The target is arylformamidase, with this sequence: MHTGNGPSIDQCDLSRYLGRCQVLRVKVARGQRVGPISQTITAEKVLIATDTYPSPEEQFAEDFAALSVEMIAALAAQGVHLIGIDTPSVDLFASKDLPAHAACLNYDIAILEGLVLSQVPEGEYELIALPLRLEGYDASPVRAILRTC

We start from this 89-residue minibinder: RKLFYKFGNIYIIAAFASPGAKDYKREKLIFAFEFAYYLIVSKEDEEEARKKFKKVLEKIVKDEDDEDAEELREEAEEIFELLLEFLGI

This is the structural model for those sequences.
Amino acid sequence: MHTGNGPSIDQCDLSRYLGRCQVLRVKVARGQRVGPISQTITAEKVLIATDTYPSPEEQFAEDFAALSVEMIAALAAQGVHLIGIDTPSVDLFASKDLPAHAACLNYDIAILEGLVLSQVPEGEYELIALPLRLEGYDASPVRAILRTC
Amino acid sequence: RKLFYKFGNIYIIAAFASPGAKDYKREKLIFAFEFAYYLIVSKEDEEEARKKFKKVLEKIVKDEDDEDAEELREEAEEIFELLLEFLGI
């Protein structure tokens, strides 16, 4: 019986960021949203490589890709509860209504942004991502490691 | 100082939109946070990092009215200083 006996808030937060994940590489133009994908989903944590935000340490390019609500819904239907992306946001830079963030909230999906995936092949990995709390802010830096299985 | 390691290690910044982060202004603050983190981790020259951060911050707030832009600037600069302290620089 799972009702009312869930883990502590700390345990729930950490379990979403640790364990088996799948890296998916997708074709998408800059400034566009990734639509539904055809790859088989093999993990409950999925990291999306768009390759649309190169050299994040050199410049903040505004034309990175984002996710579509339809893609997020499809991943949620397959049991995904963590989505990561190699761009600053799951939504487009100019978005004011943040539909991808709203979809993740609606489906109870945790978000990782700013991943550096340019040299990571598609496949399954062990994810170790430990959020670092900054006092007074809702977002936290994460030092994440992907290890081959 | 490296942004990430290429031998199976990936260095990332995670941003969580809180339930109240449906506000697009907080999303812009998250952009500033992520960029500041990348600059601080990757640059040897703190003065150059500050200069680039301020330039990008203006791009992030360019479509905000004057009051909102100034508020975002102030919060973003506080984030930059907080990250320096947090990283022990």

The site centres on two target strands, A110 to E113 and S140 to R147. The loops around them offer hydrophobic side chains such as F60 and L115, and acidic ones such as E58 and D138. Every structure and binding outcome here is a computational estimate, and none has been measured. Each variant is built on the best design so far, which we call the reference, and replaces it only by doing better.

## I13M

We begin in the binder's second strand with I13M, and predicted affinity rises. The starting design cannot be placed reliably on the target. Now M13 lies against the target's L115, V116, L117, A144 and L146, with a backbone hydrogen bond to A144. Flexible, unbranched methionine plausibly fits this hydrophobic patch better than isoleucine. This becomes the reference.

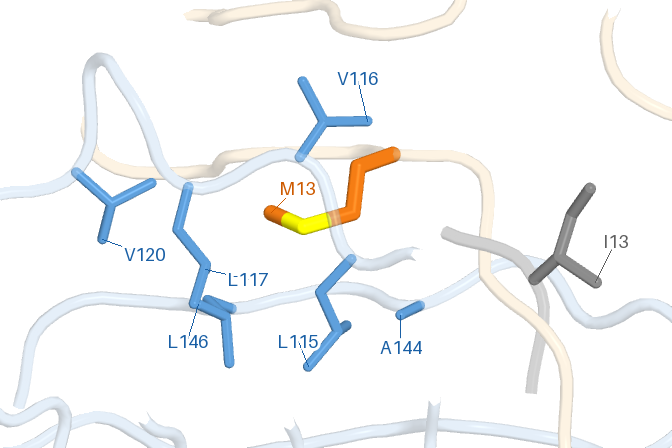
I13M, with the old binder laid onto the new pose, the old side chain gray, the new one orange, and target residues including L115, V116 and L146 blue. The close-ups each come from a single predicted structure, whose polar contacts are dashed; some don't hold up in repeat predictions, and the text doesn't count them.

## F16M and K52R

Combining F16M in the second strand with K52R in the second helix makes predicted affinity fall sharply. In the reference, F16 touches the target's A139, S140 and P141, while K52 forms a salt bridge with its E58. The variant has no reliable placement, so we cannot trace the cause.

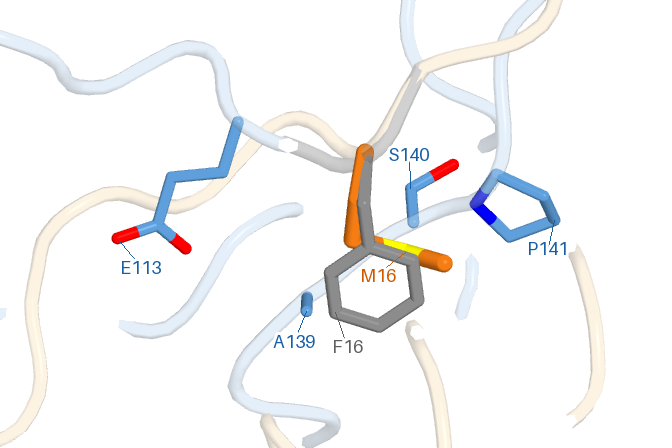
F16M beside target residues E113, A139, S140 and P141.

## F16M and P19R

Pairing F16M with the loop replacement P19R is expected to hurt. M16 keeps phenylalanine's contacts. Position 19 leaves the target's D138 and A139 for a salt bridge with its D13, but also approaches its R16. Charge repulsion or a looser loop may outweigh the new bridge.

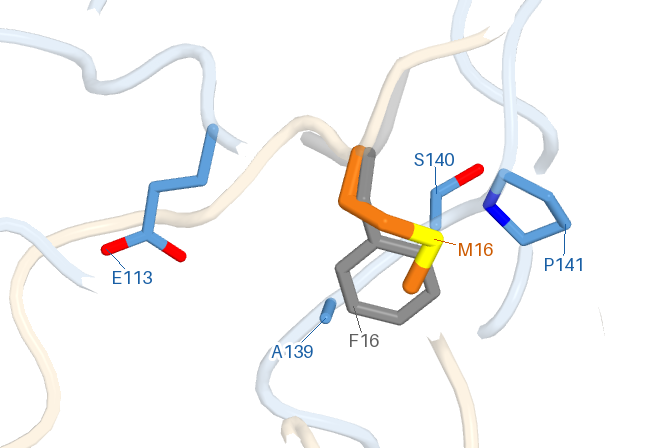
F16M with target E113 and A139 to P141.

## Y37D and L82M

With Y37D in the first helix and L82M in the third, the design is less likely to bind, by the model. Y37 normally rests on target P141 and hydrogen-bonds to the V142 backbone, while L82 meets target L134 and Y137. No dependable pose remains, perhaps because a short, charged aspartate cannot stand in for the aromatic ring.

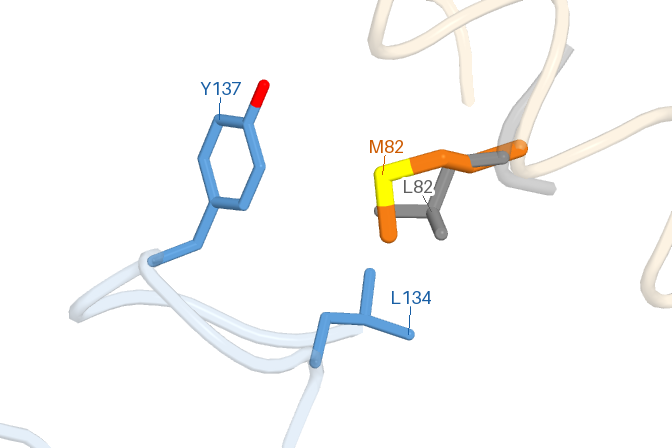
L82M near target L134 and Y137, with the variant laid onto the earlier pose.

## F16M

What about F16M alone? Predicted affinity stays about level, and we keep the reference. Both residues touch the target's A139 to P141 and make a backbone bond to its E113. This suggests that the earlier F16M pairs suffer from their other replacement, or from the combination.

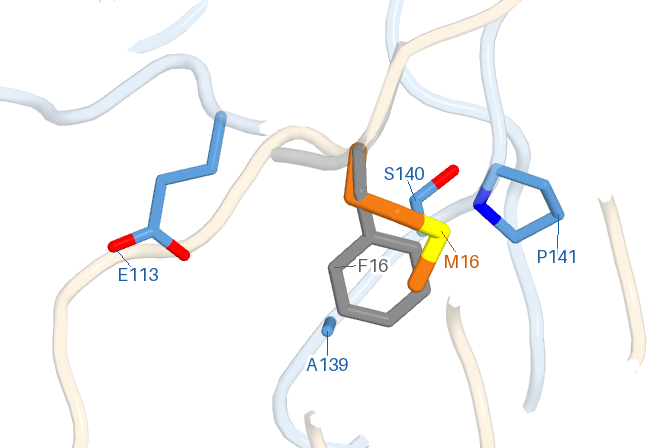
F16M among the target's E113, A139, S140 and P141.

## A14P and R26S

Next come A14P in the second strand and R26S in the first helix, and predicted affinity rises. Where alanine only grazes the target, proline settles against its V116. Serine gives up a salt bridge to target D138, so that bridge seems dispensable. We cannot divide the credit, and both replacements enter the reference.

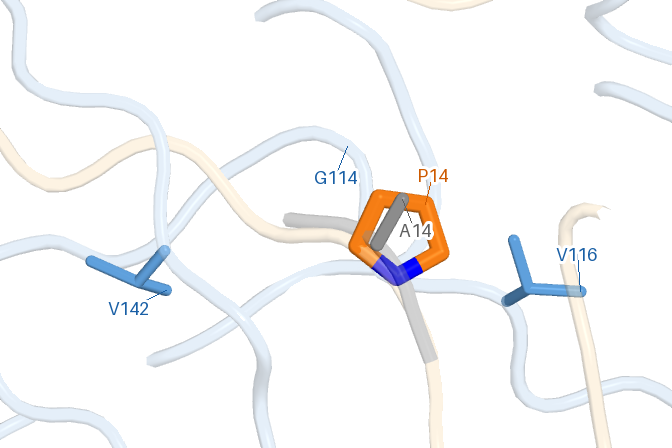
A14P beside target G114, V116 and V142.

## A15Y and F31D

A15Y in the second strand, with F31D in the first helix, is expected to hurt badly. In the reference, A15 sits against target L115, and F31 nestles among the target's F60, F64, P88, S89 and F93. The variant finds no convincing pose. Tyrosine may crowd the strand, and aspartate would put charge into a largely hydrophobic pocket.

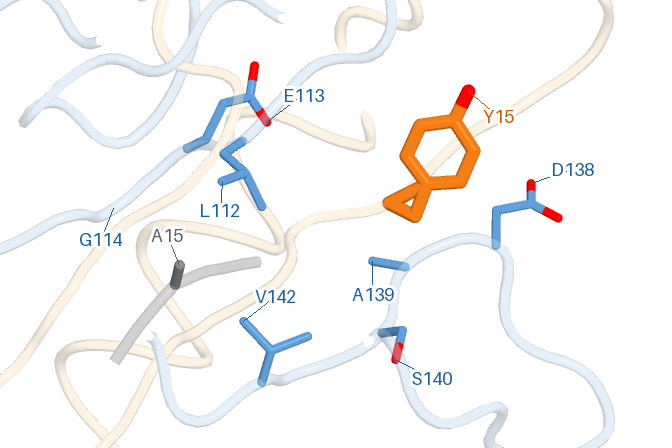
A15Y near target L112, G114 and V142, with the variant laid onto the earlier pose.

## Y5F and F33V

When we make Y5F in the first strand and F33V in the first helix, predicted affinity falls. Position 5 has no lasting target contact either way. F33 reaches the target's L134, A139 and P141, and the shorter valine does not, making it the likelier cause.

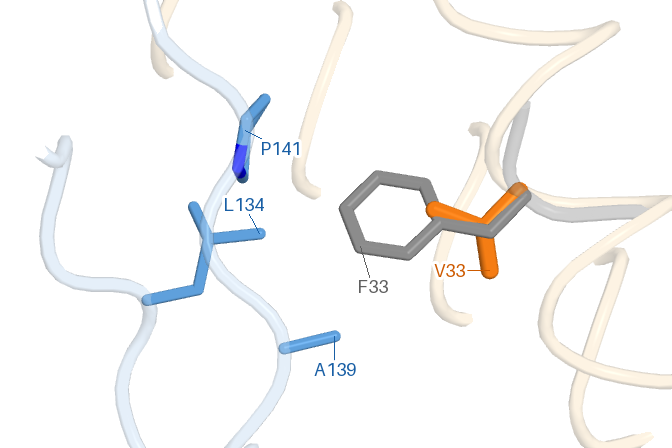
F33V with target L134, A139 and P141.

## A17P and K28N

A17P in the second strand and K28N in the first helix make binding far less likely, by the model, and leave the pose uncertain. K28 only brushes target F93, but A17 touches the target's Y17 and P131 and bonds to its S140 backbone. Proline lacks an amide hydrogen and may disrupt that pairing.

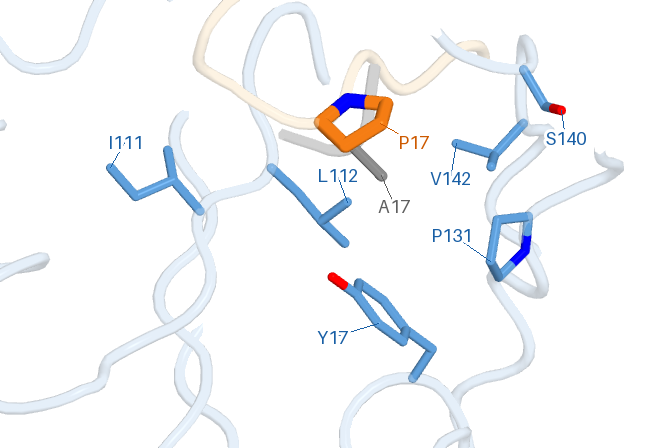
A17P near target Y17, P131 and S140.

## A15V and K22Q

With A15V in the second strand and K22Q in a loop, predicted affinity falls steeply. Valine keeps the backbone bond to target V142 and adds contact with its L112 and A144, while position 22 loosens against target H101. These contacts don't explain so large a loss, though crowding is possible.

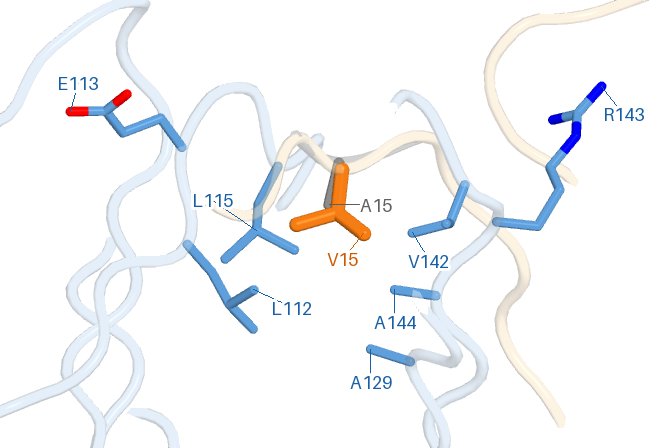
A15V among target L112, L115, V142 and A144.

## I10G and E34H

Together, I10G in the second strand and E34H in the first helix are expected to hurt. Histidine removes a negative charge near target E113 and hydrogen-bonds to the target's P88 backbone, which looks favorable. Glycine, however, loses most contact with target R147 and may destabilize the strand.

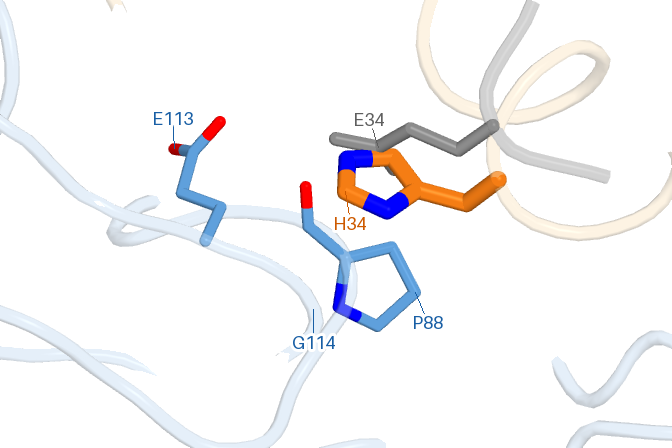
E34H beside target P88, E113 and G114.

## A15S and A21W

We try A15S in the second strand with A21W in a loop, and predicted affinity falls. Serine adds a hydrogen bond to the target's V142 backbone, and tryptophan, like alanine, touches its L105. The contacts give no clear reason, although burying a hydroxyl can cost more than its bond repays.

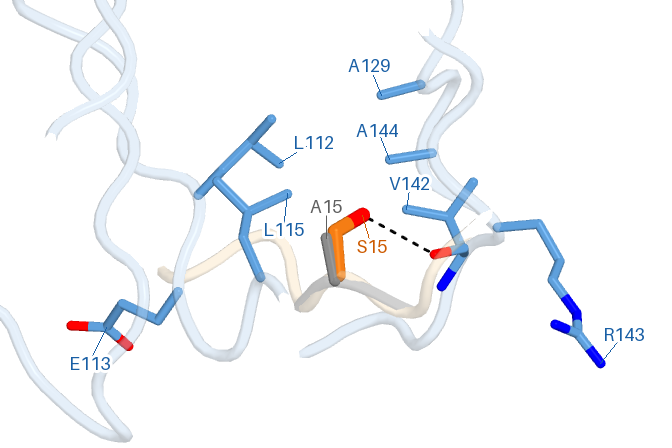
A15S with target L112, L115 and V142.

## P14Q

P14Q alone, in the second strand, makes the design much less likely to bind, by the model. Proline's close contact with target V116 gives way to glancing ones. The compact, rigid ring probably suits this spot better than a long polar chain.

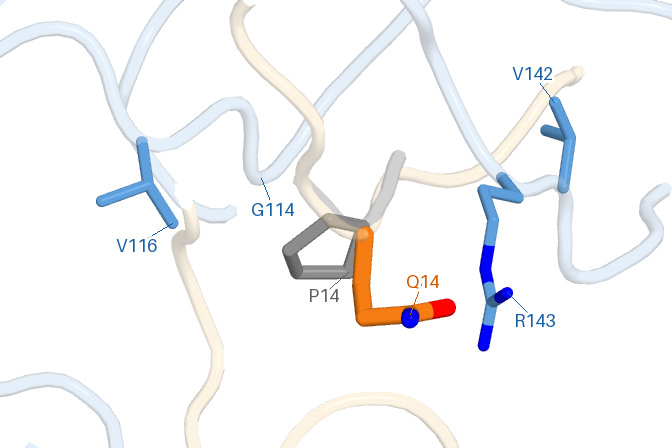
P14Q near target G114, V116, V142 and R143.

## Y24Q

Y24Q, in the first helix, leaves predicted affinity essentially unchanged. Tyrosine leans on the target's S95 and K96, whereas glutamine merely skims that loop, so this contact seems to add little. The reference retains Y24.

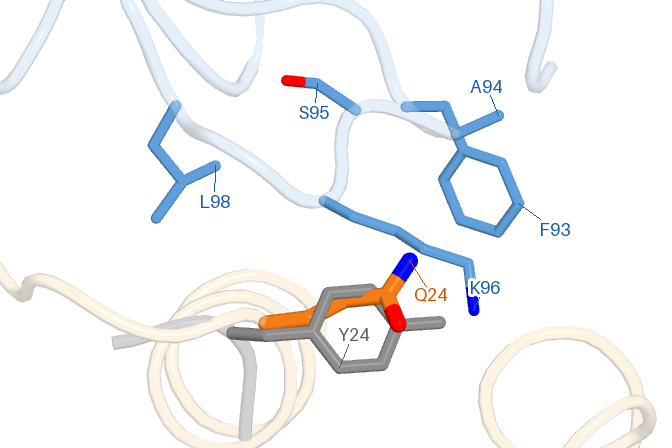
Y24Q beside target F93, S95, K96 and L98.

## F16M and F86M

Now F16M comes with F86M in the third helix, and the pair is expected to help. M16 keeps its backbone bond to target E113 and exchanges contact with the target's G114 for S140, while position 86 lets go of target L134. Elsewhere, binder I30 and F33 gain target A139 and Y137, respectively. A subtle repacking may explain the gain, and we carry both replacements forward.

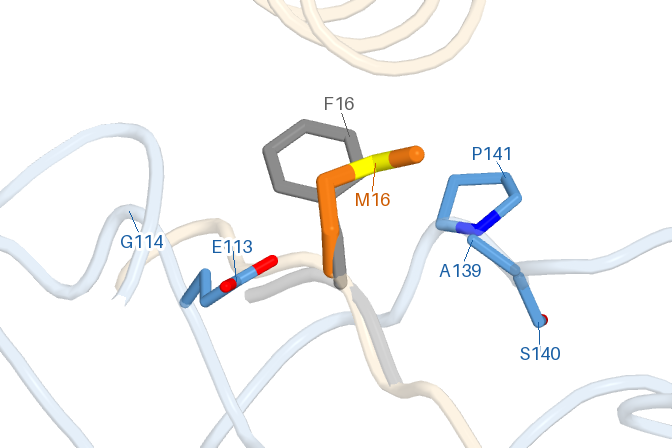
F16M with target E113, G114, S140 and P141.

## K52R and I79G

With K52R in the second helix and I79G in the third, predicted affinity falls a long way. Arginine trades lysine's salt bridge with target E58 for a hydrogen bond to that residue's backbone. Position 79 has no consistent target contact, but glycine could weaken its helix. Either may be responsible.

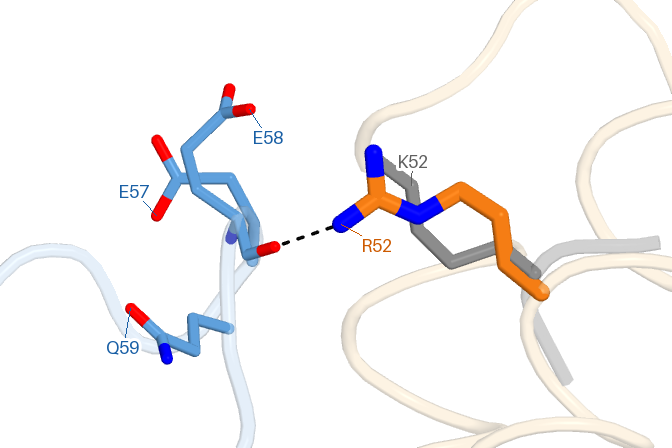
K52R near target E57, E58 and Q59.

## N9D

The loop replacement N9D is expected to make little difference. Aspartate keeps the backbone bond to target T148 and adds a salt bridge to its R147, perhaps offset by the cost of shedding water. The reference stands.

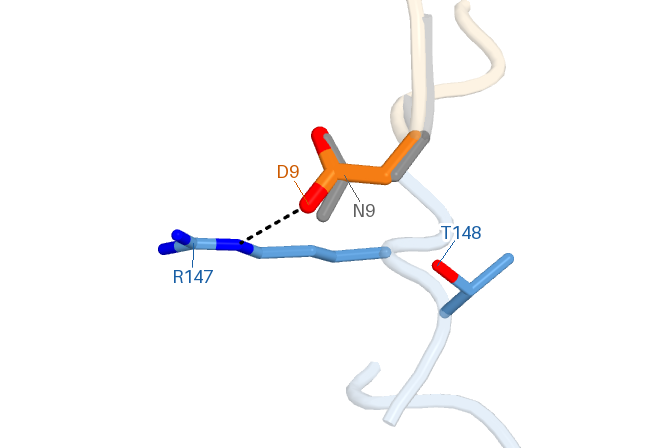
N9D beside target R147 and T148.

## A21V and I60V

A21V in a loop and I60V in the second helix are expected to hurt greatly. Position 21 hardly reaches target H101 either way. Shortening I60 loses target F60, and the salt bridge from binder K43 to target E58 also disappears, suggesting a weaker hold on that whole loop.

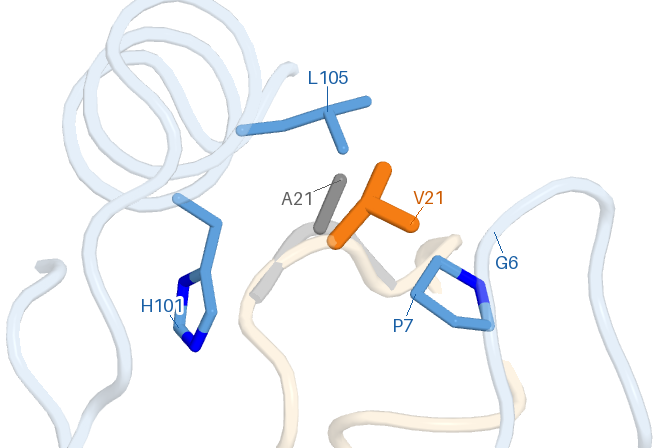
A21V with target G6, P7, H101 and L105.

## What the predictions favor

The best design carries I13M, A14P, F16M, R26S and F86M, with a confidently modelled interface and predicted affinity far above the start. Its sequence is: RKLFYKFGNIYIMPAMASPGAKDYKSEKLIFAFEFAYYLIVSKEDEEEARKKFKKVLEKIVKDEDDEDAEELREEAEEIFELLLEMLGI

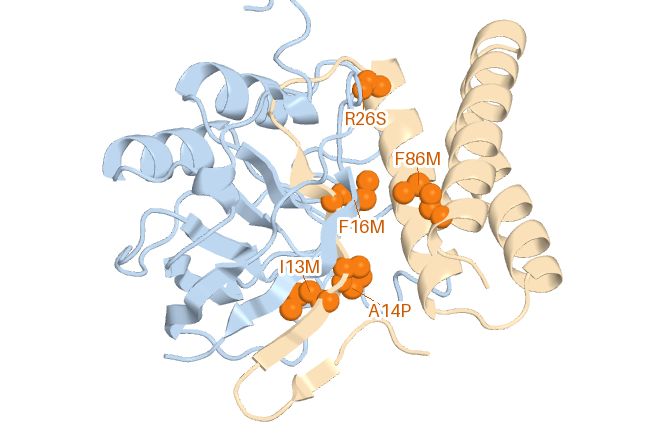
The final complex, with the target pale blue, the binder pale orange, and side chains that differ from the start as orange spheres.

The predictions favor a binder strand whose backbone pairs with the target's S140, V142, A144 and L146. Along that binder strand, they prefer flexible, hydrophobic methionine at 13 and compact proline at 14, and accept methionine or phenylalanine at 16.

The paired replacements give less certain advice. They point to small alanines at binder positions 15 and 17, aromatics at 31, 33 and 37, isoleucine at 60 against target F60, and lysine at 52 opposite target E58. They argue against charging or shrinking those hydrophobic anchors, and against putting glycine into strands or helices. Overall, the predictions favor preserving backbone pairing and a close hydrophobic fit over adding another salt bridge.